Fitting an antibody Fv to a cold shock protein

A surface that mixes charged side chains with small hydrophobic patches and exposed backbone poses a double problem: a binder must cover the greasy parts while replacing the water it strips from the polar ones. The target here, a CspA-family cold shock protein from Actinomycetes, offered such a surface. All structures and binding changes below were computed from models, and none was measured.

Target sequence: MEHIGEPGRPEWIAGRVRQWRGDEGWGVIDSEATPGGCWCHFSAIQAEGYRELRDGEVVEFSFEKVEQDGWPFRAIAVQRMGPDISPDRL

Starting Fv: VH: EVQLVQSGAEVKKPGASVKVSCKASGYDFALSTMHWVRQAPGQGLEWIGGILPLFGATIYRRKFQGRVTMTADTSTSTVYMELSSLRSEDTAVYYCARRTTMGLLYWGQGTLVTVSS VL: DVQVTQSPSSLSASVGDRVTITCRSSQSLLSSTGDYRLSWYLHKPGKAPQLLIYEASNRYSGVPDRFSGSGSGTDFTLTISSLQPEDFATYYCMQDLVYPFTFGQGTKVEIK

In silico complex, binder last:
Amino acid sequence: MEHIGEPGRPEWIAGRVRQWRGDEGWGVIDSEATPGGCWCHFSAIQAEGYRELRDGEVVEFSFEKVEQDGWPFRAIAVQRMGPDISPDRL
Amino acid sequence: EVQLVQSGAEVKKPGASVKVSCKASGYDFALSTMHWVRQAPGQGLEWIGGILPLFGATIYRRKFQGRVTMTADTSTSTVYMELSSLRSEDTAVYYCARRTTMGLLYWGQGTLVTVSS
Amino acid sequence: DVQVTQSPSSLSASVGDRVTITCRSSQSLLSSTGDYRLSWYLHKPGKAPQLLIYEASNRYSGVPDRFSGSGSGTDFTLTISSLQPEDFATYYCMQDLVYPFTFGQGTKVEIK
Repeated sequence: MEHIGEPGRPEWIAGRVRQWRGDEGWGVIDSEATPGGCWCHFSAIQAEGYRELRDGEVVEFSFEKVEQDGWPFRAIAVQRMGPDISPDRL
Repeated sequence: EVQLVQSGAEVKKPGASVKVSCKASGYDFALSTMHWVRQAPGQGLEWIGGILPLFGATIYRRKFQGRVTMTADTSTSTVYMELSSLRSEDTAVYYCARRTTMGLLYWGQGTLVTVSS
Repeated sequence: DVQVTQSPSSLSASVGDRVTITCRSSQSLLSSTGDYRLSWYLHKPGKAPQLLIYEASNRYSGVPDRFSGSGSGTDFTLTISSLQPEDFATYYCMQDLVYPFTFGQGTKVEIK
């Protein structure tokens, strides 16, 4: 998927958490770059503390096109925009 | 080809505000974060904050919280950084930069903001 | 917040010299994918910064072979094997493992 040194490819791209299943340690990230949904295991989360996400949270993530549990994409790494991130206000 | 083109130099008085623009092309503007970095004379590079245009989500370095506002206009592929309550120490060159998995790979040409009485 | 500290703050060197710059972070920069979120930049007055090294040791496309990066965990090194006239600049490391992103204070490489 990724080409080292090639500009313009979405490598860290925008997503929003559709659903996080904290008791099971996984969830789904939605993005127009990953139509159908991107499965994310808690071990992919880059955080200083507890590795979890919340429904509706904005993230940056990288992914691979590998089906996981019926989801067409799988997250490689996920980064929250930190504790000062302001979620969208409608 | 990725390009980031910034607005021109600004001269401001203390207490005023400045709004610098960064027009992007050559990539999916909405999906990538844009970051602002400045360099004051005789100082190093300093990260100010970032914005994710698709959702308008922002994160700012704590020292700028309350004085900086970043916005994005997806219809023009342009990010804006507004810095208020300007002080002489805000005199700097301000850069926009697009983040990739390699770090801050693509940079605008820089915008000199001079704050003087 | 993760602090990143460079050494030295400045150095004087001649064309052809080997130059070594170090960067130390206050915590490990190892990511969930096993790479190090540490990049090196070159900055000249009047120009935008330029990416040299990403993921601690990978040379960006078009960067001359004399530039190399190494290190792991908290300790990282940029090496210029044979300094050229165009290499007199200020060099920065940056971590992007967690927000806020942080730069080292810079290392100015000056002509002797």

Numbering is sequential along each chain and follows no antibody scheme. Binder residues are marked heavy or light, and all others belong to the target. Each step modified the incumbent, the best design so far, which was replaced only by a variant predicted to bind better.

Step 1. Heavy Y106F in CDR-H3 and light Y60F in CDR-L2 removed hydroxyls from tyrosines that grazed Glu6 and rested on Gly5, respectively. The pair was flagged as a possible no-op for predicted affinity. Heavy Phe106 still grazed Glu6, while light Phe60 left Gly5, suggesting that neither hydroxyl contributed much.

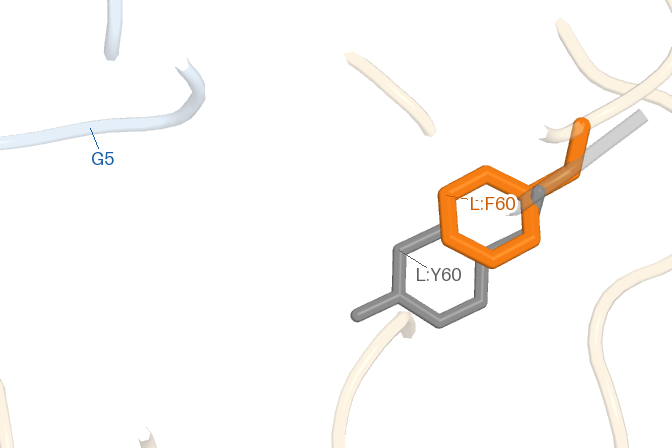
Light Y60F near Gly5, with the old side chain gray, the new one orange and the target residue blue. These views use one predicted model apiece and draw its polar contacts as dashes; the description keeps to bonds found in a majority of the models.

Step 2. Light T33S took a methyl from a CDR-L1 threonine lying against Ile76. With this swap, modelled binding was essentially unchanged. The serine only brushed Ile76 and Ala77, so the methyl's packing was probably worth little.

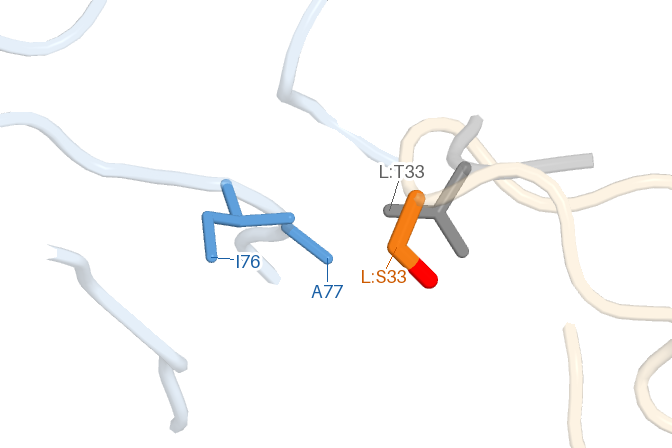
Light T33S beside target Ile76 and Ala77.

Step 3. Light F101I replaced a CDR-L3 ring that just reached Gln79. Computationally, the variant bound comparably to the incumbent. The isoleucine made no persistent target contact, consistent with a marginal position.

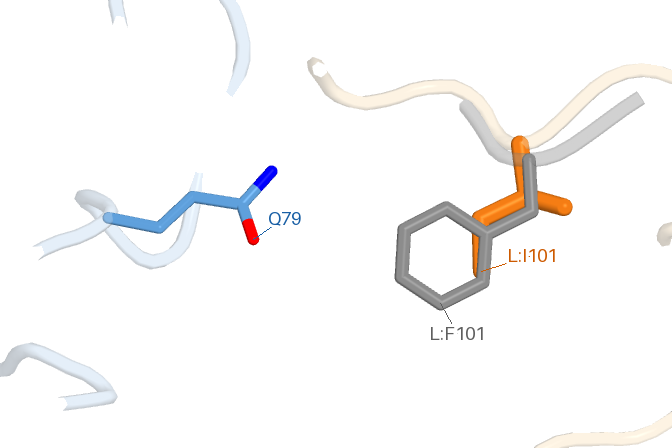
Light F101I near target Gln79.

Step 4. Heavy L31I in CDR-H1 came with light Y99R in CDR-L3. The leucine had touched Glu32 and shared a backbone hydrogen bond with Ala14; the tyrosine had hydrogen-bonded to Glu60 and covered Gln79 and Met81. The pair was predicted to be detrimental. The isoleucine packed against Ile13 and Ala14 without the backbone bond. The arginine formed a salt bridge with Glu60 and hydrogen bonds to Gln79 and the Arg80 backbone, but left Met81. The new polar contacts apparently did not repay the losses, though either swap could have been responsible.

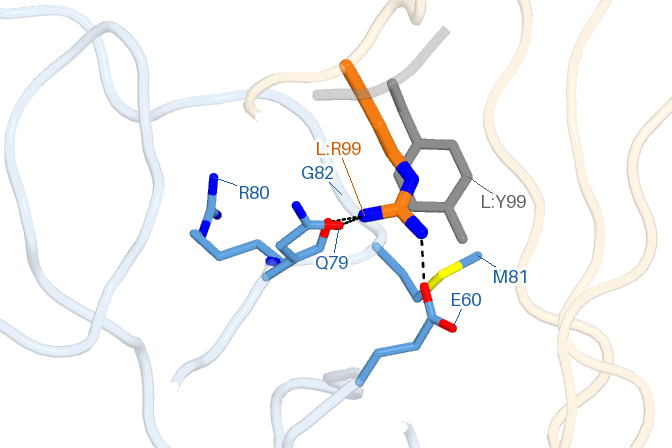
Light Y99R with target Glu60, Gln79, Arg80 and Met81.

Step 5. Heavy F55L replaced a CDR-H2 ring spread over Gly15, Arg16 and Val58. The variant's predicted affinity decreased. Leucine kept Arg16 and Val58 but lost Gly15, probably because a flat ring better covers the backbone that a glycine leaves exposed.

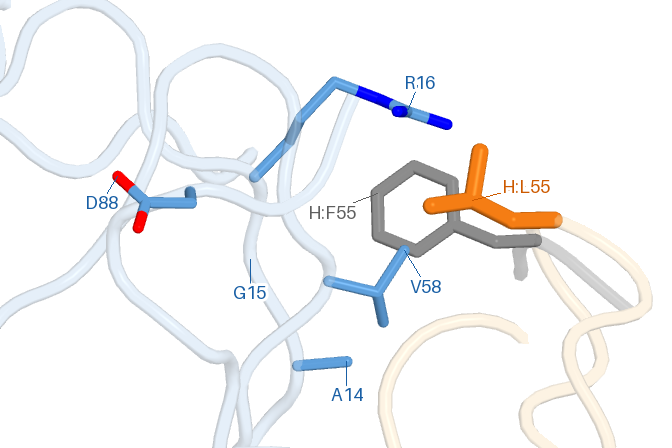
Heavy F55L over target Gly15, Arg16 and Val58.

Step 6. Heavy T101F changed a CDR-H3 threonine touching Glu11 and Trp12, and light V98L lengthened a CDR-L3 valine touching Glu48. The model flagged a possible affinity gain, and this variant became the incumbent. The phenylalanine lay against Arg9 and made a backbone hydrogen bond to Glu11, while the leucine reached both Ala47 and Glu48. Nearby, light Asp35 gained a salt bridge to Arg9, and light Ser32 a backbone hydrogen bond to Gln46. Fuller coverage of two target loops may explain the gain, but neither swap was tested alone.

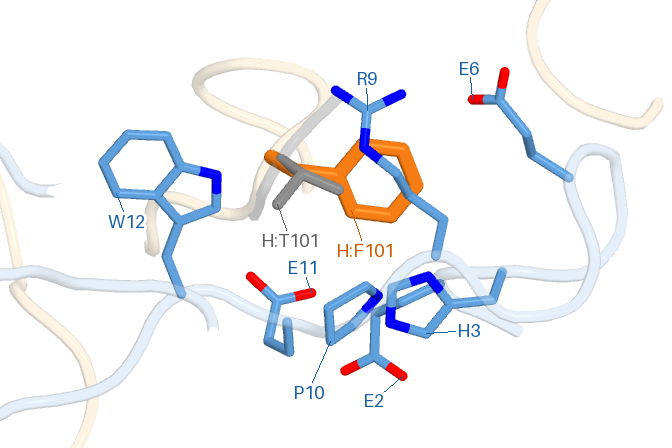
Heavy T101F among target Arg9, Pro10, Glu11 and Trp12.

Step 7. Heavy M102S shortened a CDR-H3 methionine that by then had no consistent target contact. When it was introduced, predicted binding weakened. The serine added a hydrogen bond to Glu6, and heavy Phe101 reached Trp12, so the contacts did not explain the loss.

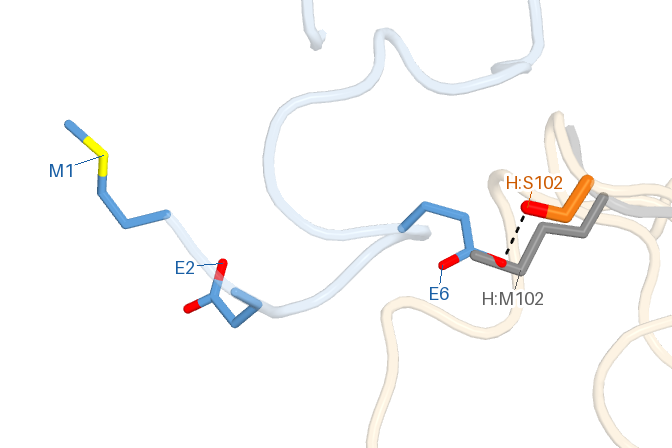
Heavy M102S near target Met1, Glu2 and Glu6.

Step 8. Heavy G50K put a long, charged side chain on a CDR-H2 glycine that had skimmed Met81. Computationally, this binder compared very unfavorably with the incumbent. The lysine paired with Glu60 and touched Met81, but heavy Thr33, heavy Ala57 and heavy Ile59 lost their packing against Met81, Val58 and Gly82, respectively. Crowding likely outweighed the salt bridge.

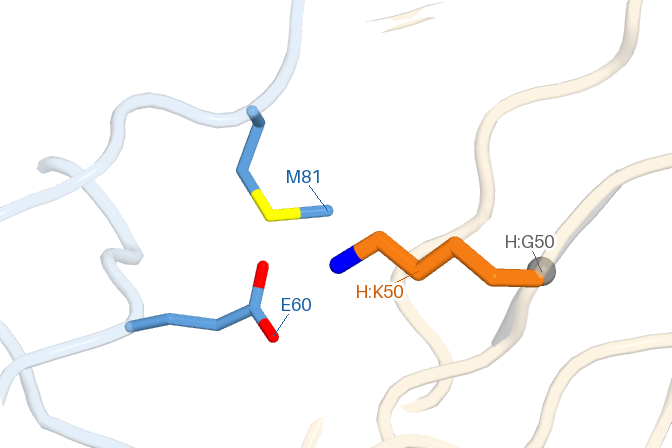
Heavy G50K with target Glu60 and Met81.

Step 9. Heavy T33H in CDR-H1 and light Y99W enlarged two hydrogen-bond partners of Glu60; the threonine had also touched Met81, and the tyrosine Gln79. Together they were predicted to be severely detrimental. The complex could not be placed reliably, leaving the new contacts unknown. Larger rings may not have fitted around Glu60, but their separate effects were unresolved.

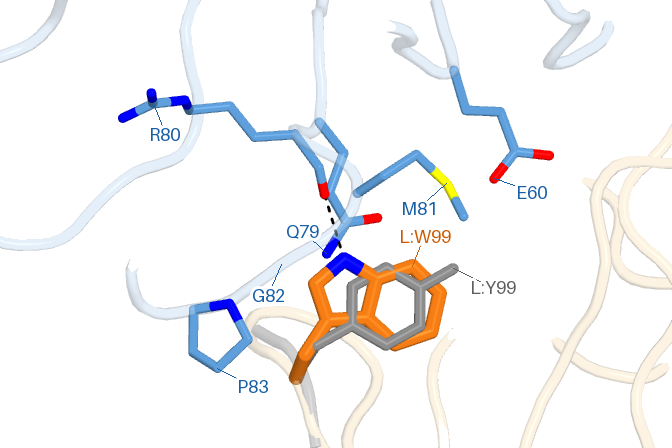
Light Y99W with target Glu60, Gln79 and Met81.

Step 10. Heavy A57K extended a CDR-H2 alanine resting on Val58. Predicted affinity increased, and the swap was carried forward. The lysine touched both Val58 and Met81, while heavy Leu54 and heavy Phe55 gained contact with Ala14. No salt bridge appeared, so its hydrocarbon stem probably mattered more than its charge.

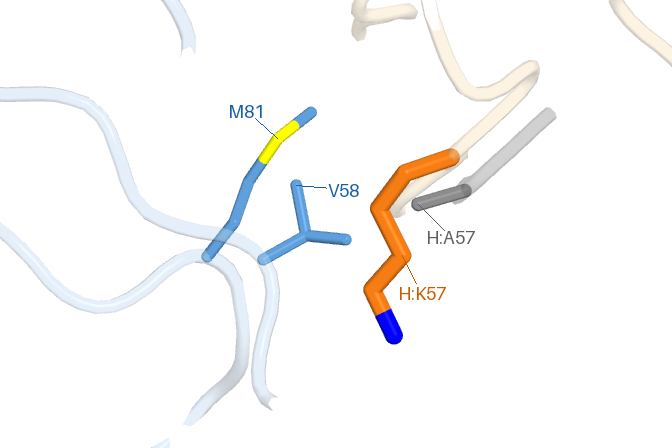
Heavy A57K beside target Val58 and Met81.

Step 11. Heavy T100F replaced a CDR-H3 threonine lying against Glu11. The prediction flagged a possible affinity loss. The ring kept Glu11 and added Ile4, and heavy Arg98 formed a salt bridge with Glu11, while heavy Leu54 left Ala14. These changes, mostly gains, offered no clear explanation.

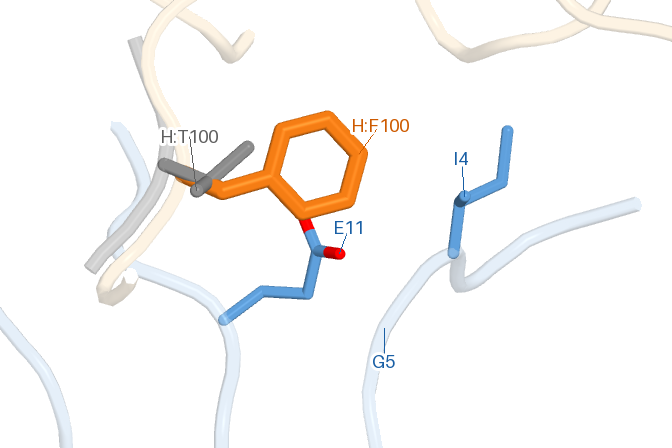
Heavy T100F near target Ile4, Gly5 and Glu11.

Step 12. Heavy R99H changed the CDR-H3 arginine that touched Trp12, formed a salt bridge with Glu60 and hydrogen-bonded to Gln79. With histidine there, modelled binding was greatly weakened, and no dependable arrangement of the complex emerged. Being shorter and mostly neutral, histidine presumably could supply neither the reach nor the charge.

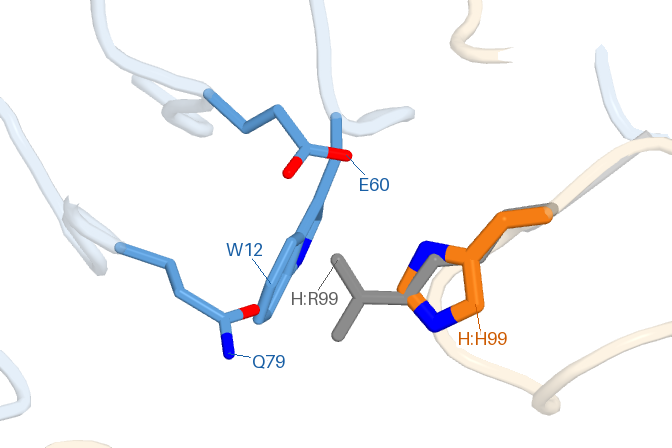
Heavy R99H, laid onto the incumbent's pose, with target Trp12, Glu60 and Gln79.

Step 13. Heavy L31F was paired with heavy K57S. The leucine had touched Ile13 and Glu32 and held the Ala14 backbone bond, while the lysine had spanned Val58 and Met81. Computationally, the variant bound far less favorably than the incumbent. The phenylalanine retained only Glu32 and the serine only Val58, and heavy Leu54 and heavy Phe55 both left Ala14. Either swap might have loosened the fit along that strand.

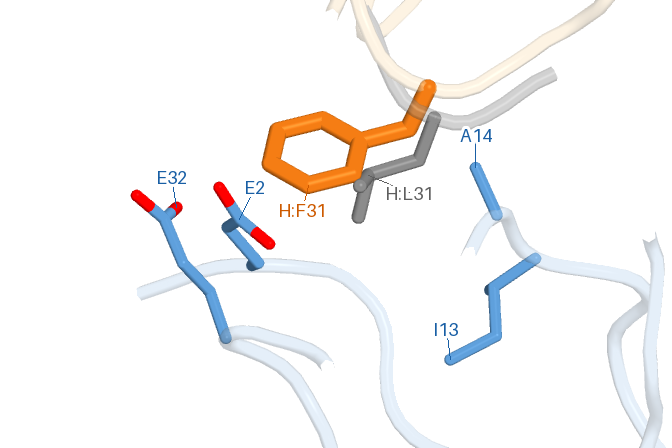
Heavy L31F with target Ile13, Ala14 and Glu32.

Step 14. Light S32V replaced a CDR-L1 serine that touched Ala44, hydrogen-bonded to its backbone and made a backbone bond to Gln46. The swap was predicted to be beneficial and joined the incumbent. Valine gave up the Ala44 bond, kept the Gln46 bond and nestled against Ala44, Gln46 and Ala77. Between two alanines, nonpolar packing was apparently worth more than a hydroxyl that water could also satisfy.

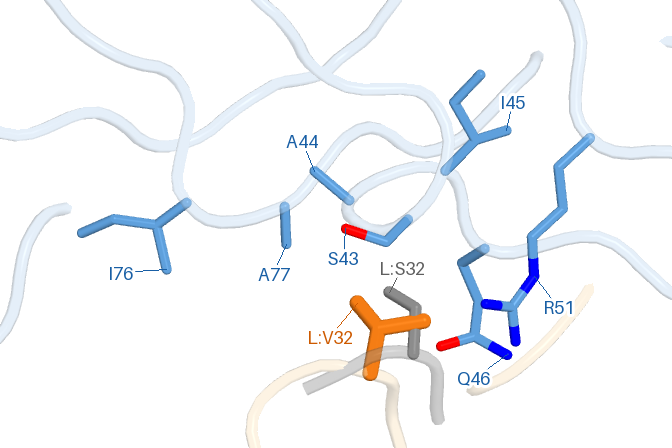
Light S32V among target Ala44, Gln46 and Ala77.

Step 15. Light D35Q neutralized the CDR-L1 aspartate paired with Arg9. Predicted affinity was maintained, and the incumbent stayed. The glutamine found no lasting partner, suggesting that the salt bridge was worth little, or that new heavy-chain packing at Ile13 and Ala14 offset its loss.

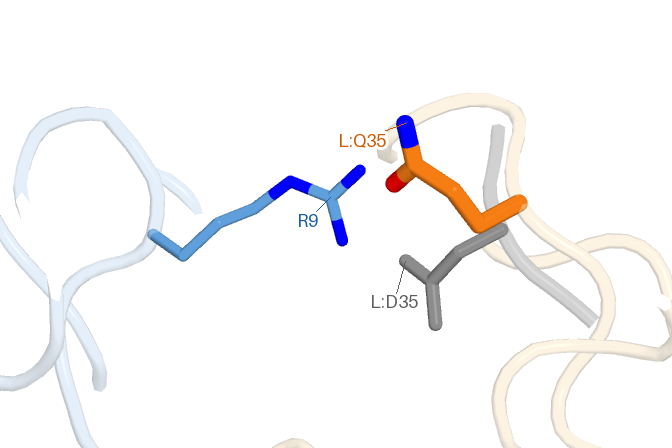
Light D35Q near target Arg9.

Step 16. Light L97Y and light Y99F both altered CDR-L3. The leucine had touched Gln46 and made a backbone bond to Gln79; the tyrosine had hydrogen-bonded to Glu60 and covered Gln79 and Met81. The model flagged a possible affinity loss. Light Tyr97 kept the leucine's contacts and added a backbone bond to Gln46, whereas light Phe99 kept its packing but lost Glu60. The missing hydroxyl was a plausible cause, although it was not tested alone and light Asp96 also lost its backbone bond to Gln79.

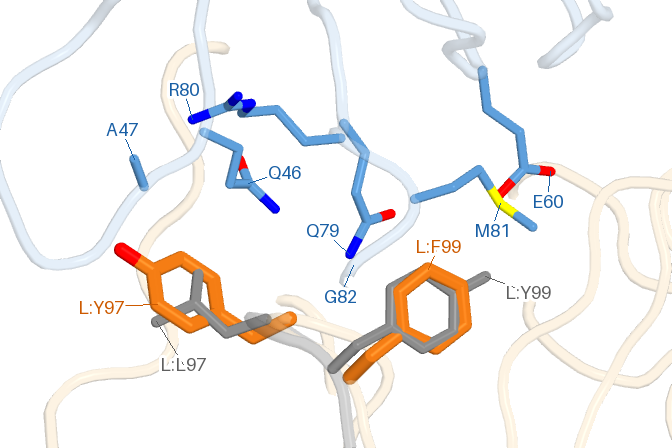
Light L97Y and light Y99F with target Gln46, Glu60, Gln79 and Met81.

The best design overall was the incumbent from step 14, carrying heavy A57K, heavy T101F, light S32V and light V98L. It was predicted to bind far better than the start, and its interface was modelled with confidence.

Final Fv: VH: EVQLVQSGAEVKKPGASVKVSCKASGYDFALSTMHWVRQAPGQGLEWIGGILPLFGKTIYRRKFQGRVTMTADTSTSTVYMELSSLRSEDTAVYYCARRTFMGLLYWGQGTLVTVSS VL: DVQVTQSPSSLSASVGDRVTITCRSSQSLLSVTGDYRLSWYLHKPGKAPQLLIYEASNRYSGVPDRFSGSGSGTDFTLTISSLQPEDFATYYCMQDLLYPFTFGQGTKVEIK

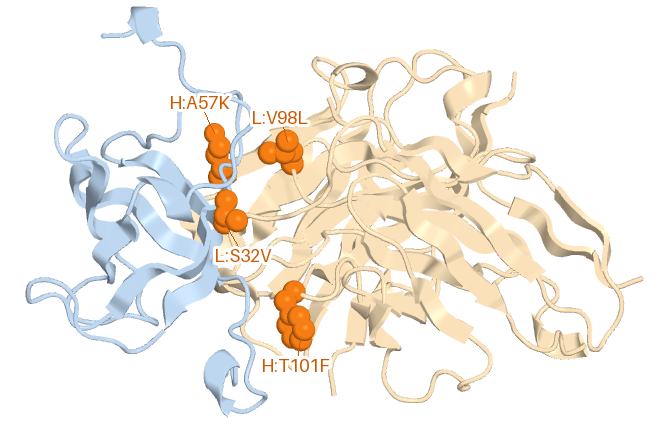
The whole final complex, with the target pale blue, the binder pale orange and side chains that differ from the start as orange spheres.

The predictions favored a polar center around Glu60 and Gln79, served by the long, positive heavy Arg99 and the hydroxyls of heavy Thr33 and light Tyr99, though the latter two were changed only in paired swaps. Around that center they favored packing: a flat ring at heavy 55, a long stem at heavy 57 and a compact hydrophobe at light 32. Paired swaps also supported phenylalanine at heavy 101 with leucine at light 98, and keeping heavy Leu31 with its backbone bond to Ala14. The predictions argued against lysine at heavy 50, a ring at heavy 100 and serine at heavy 102. Extra salt bridges were a poor guide to computed affinity; the favored designs extended their packing while leaving the partners of Glu60 in place.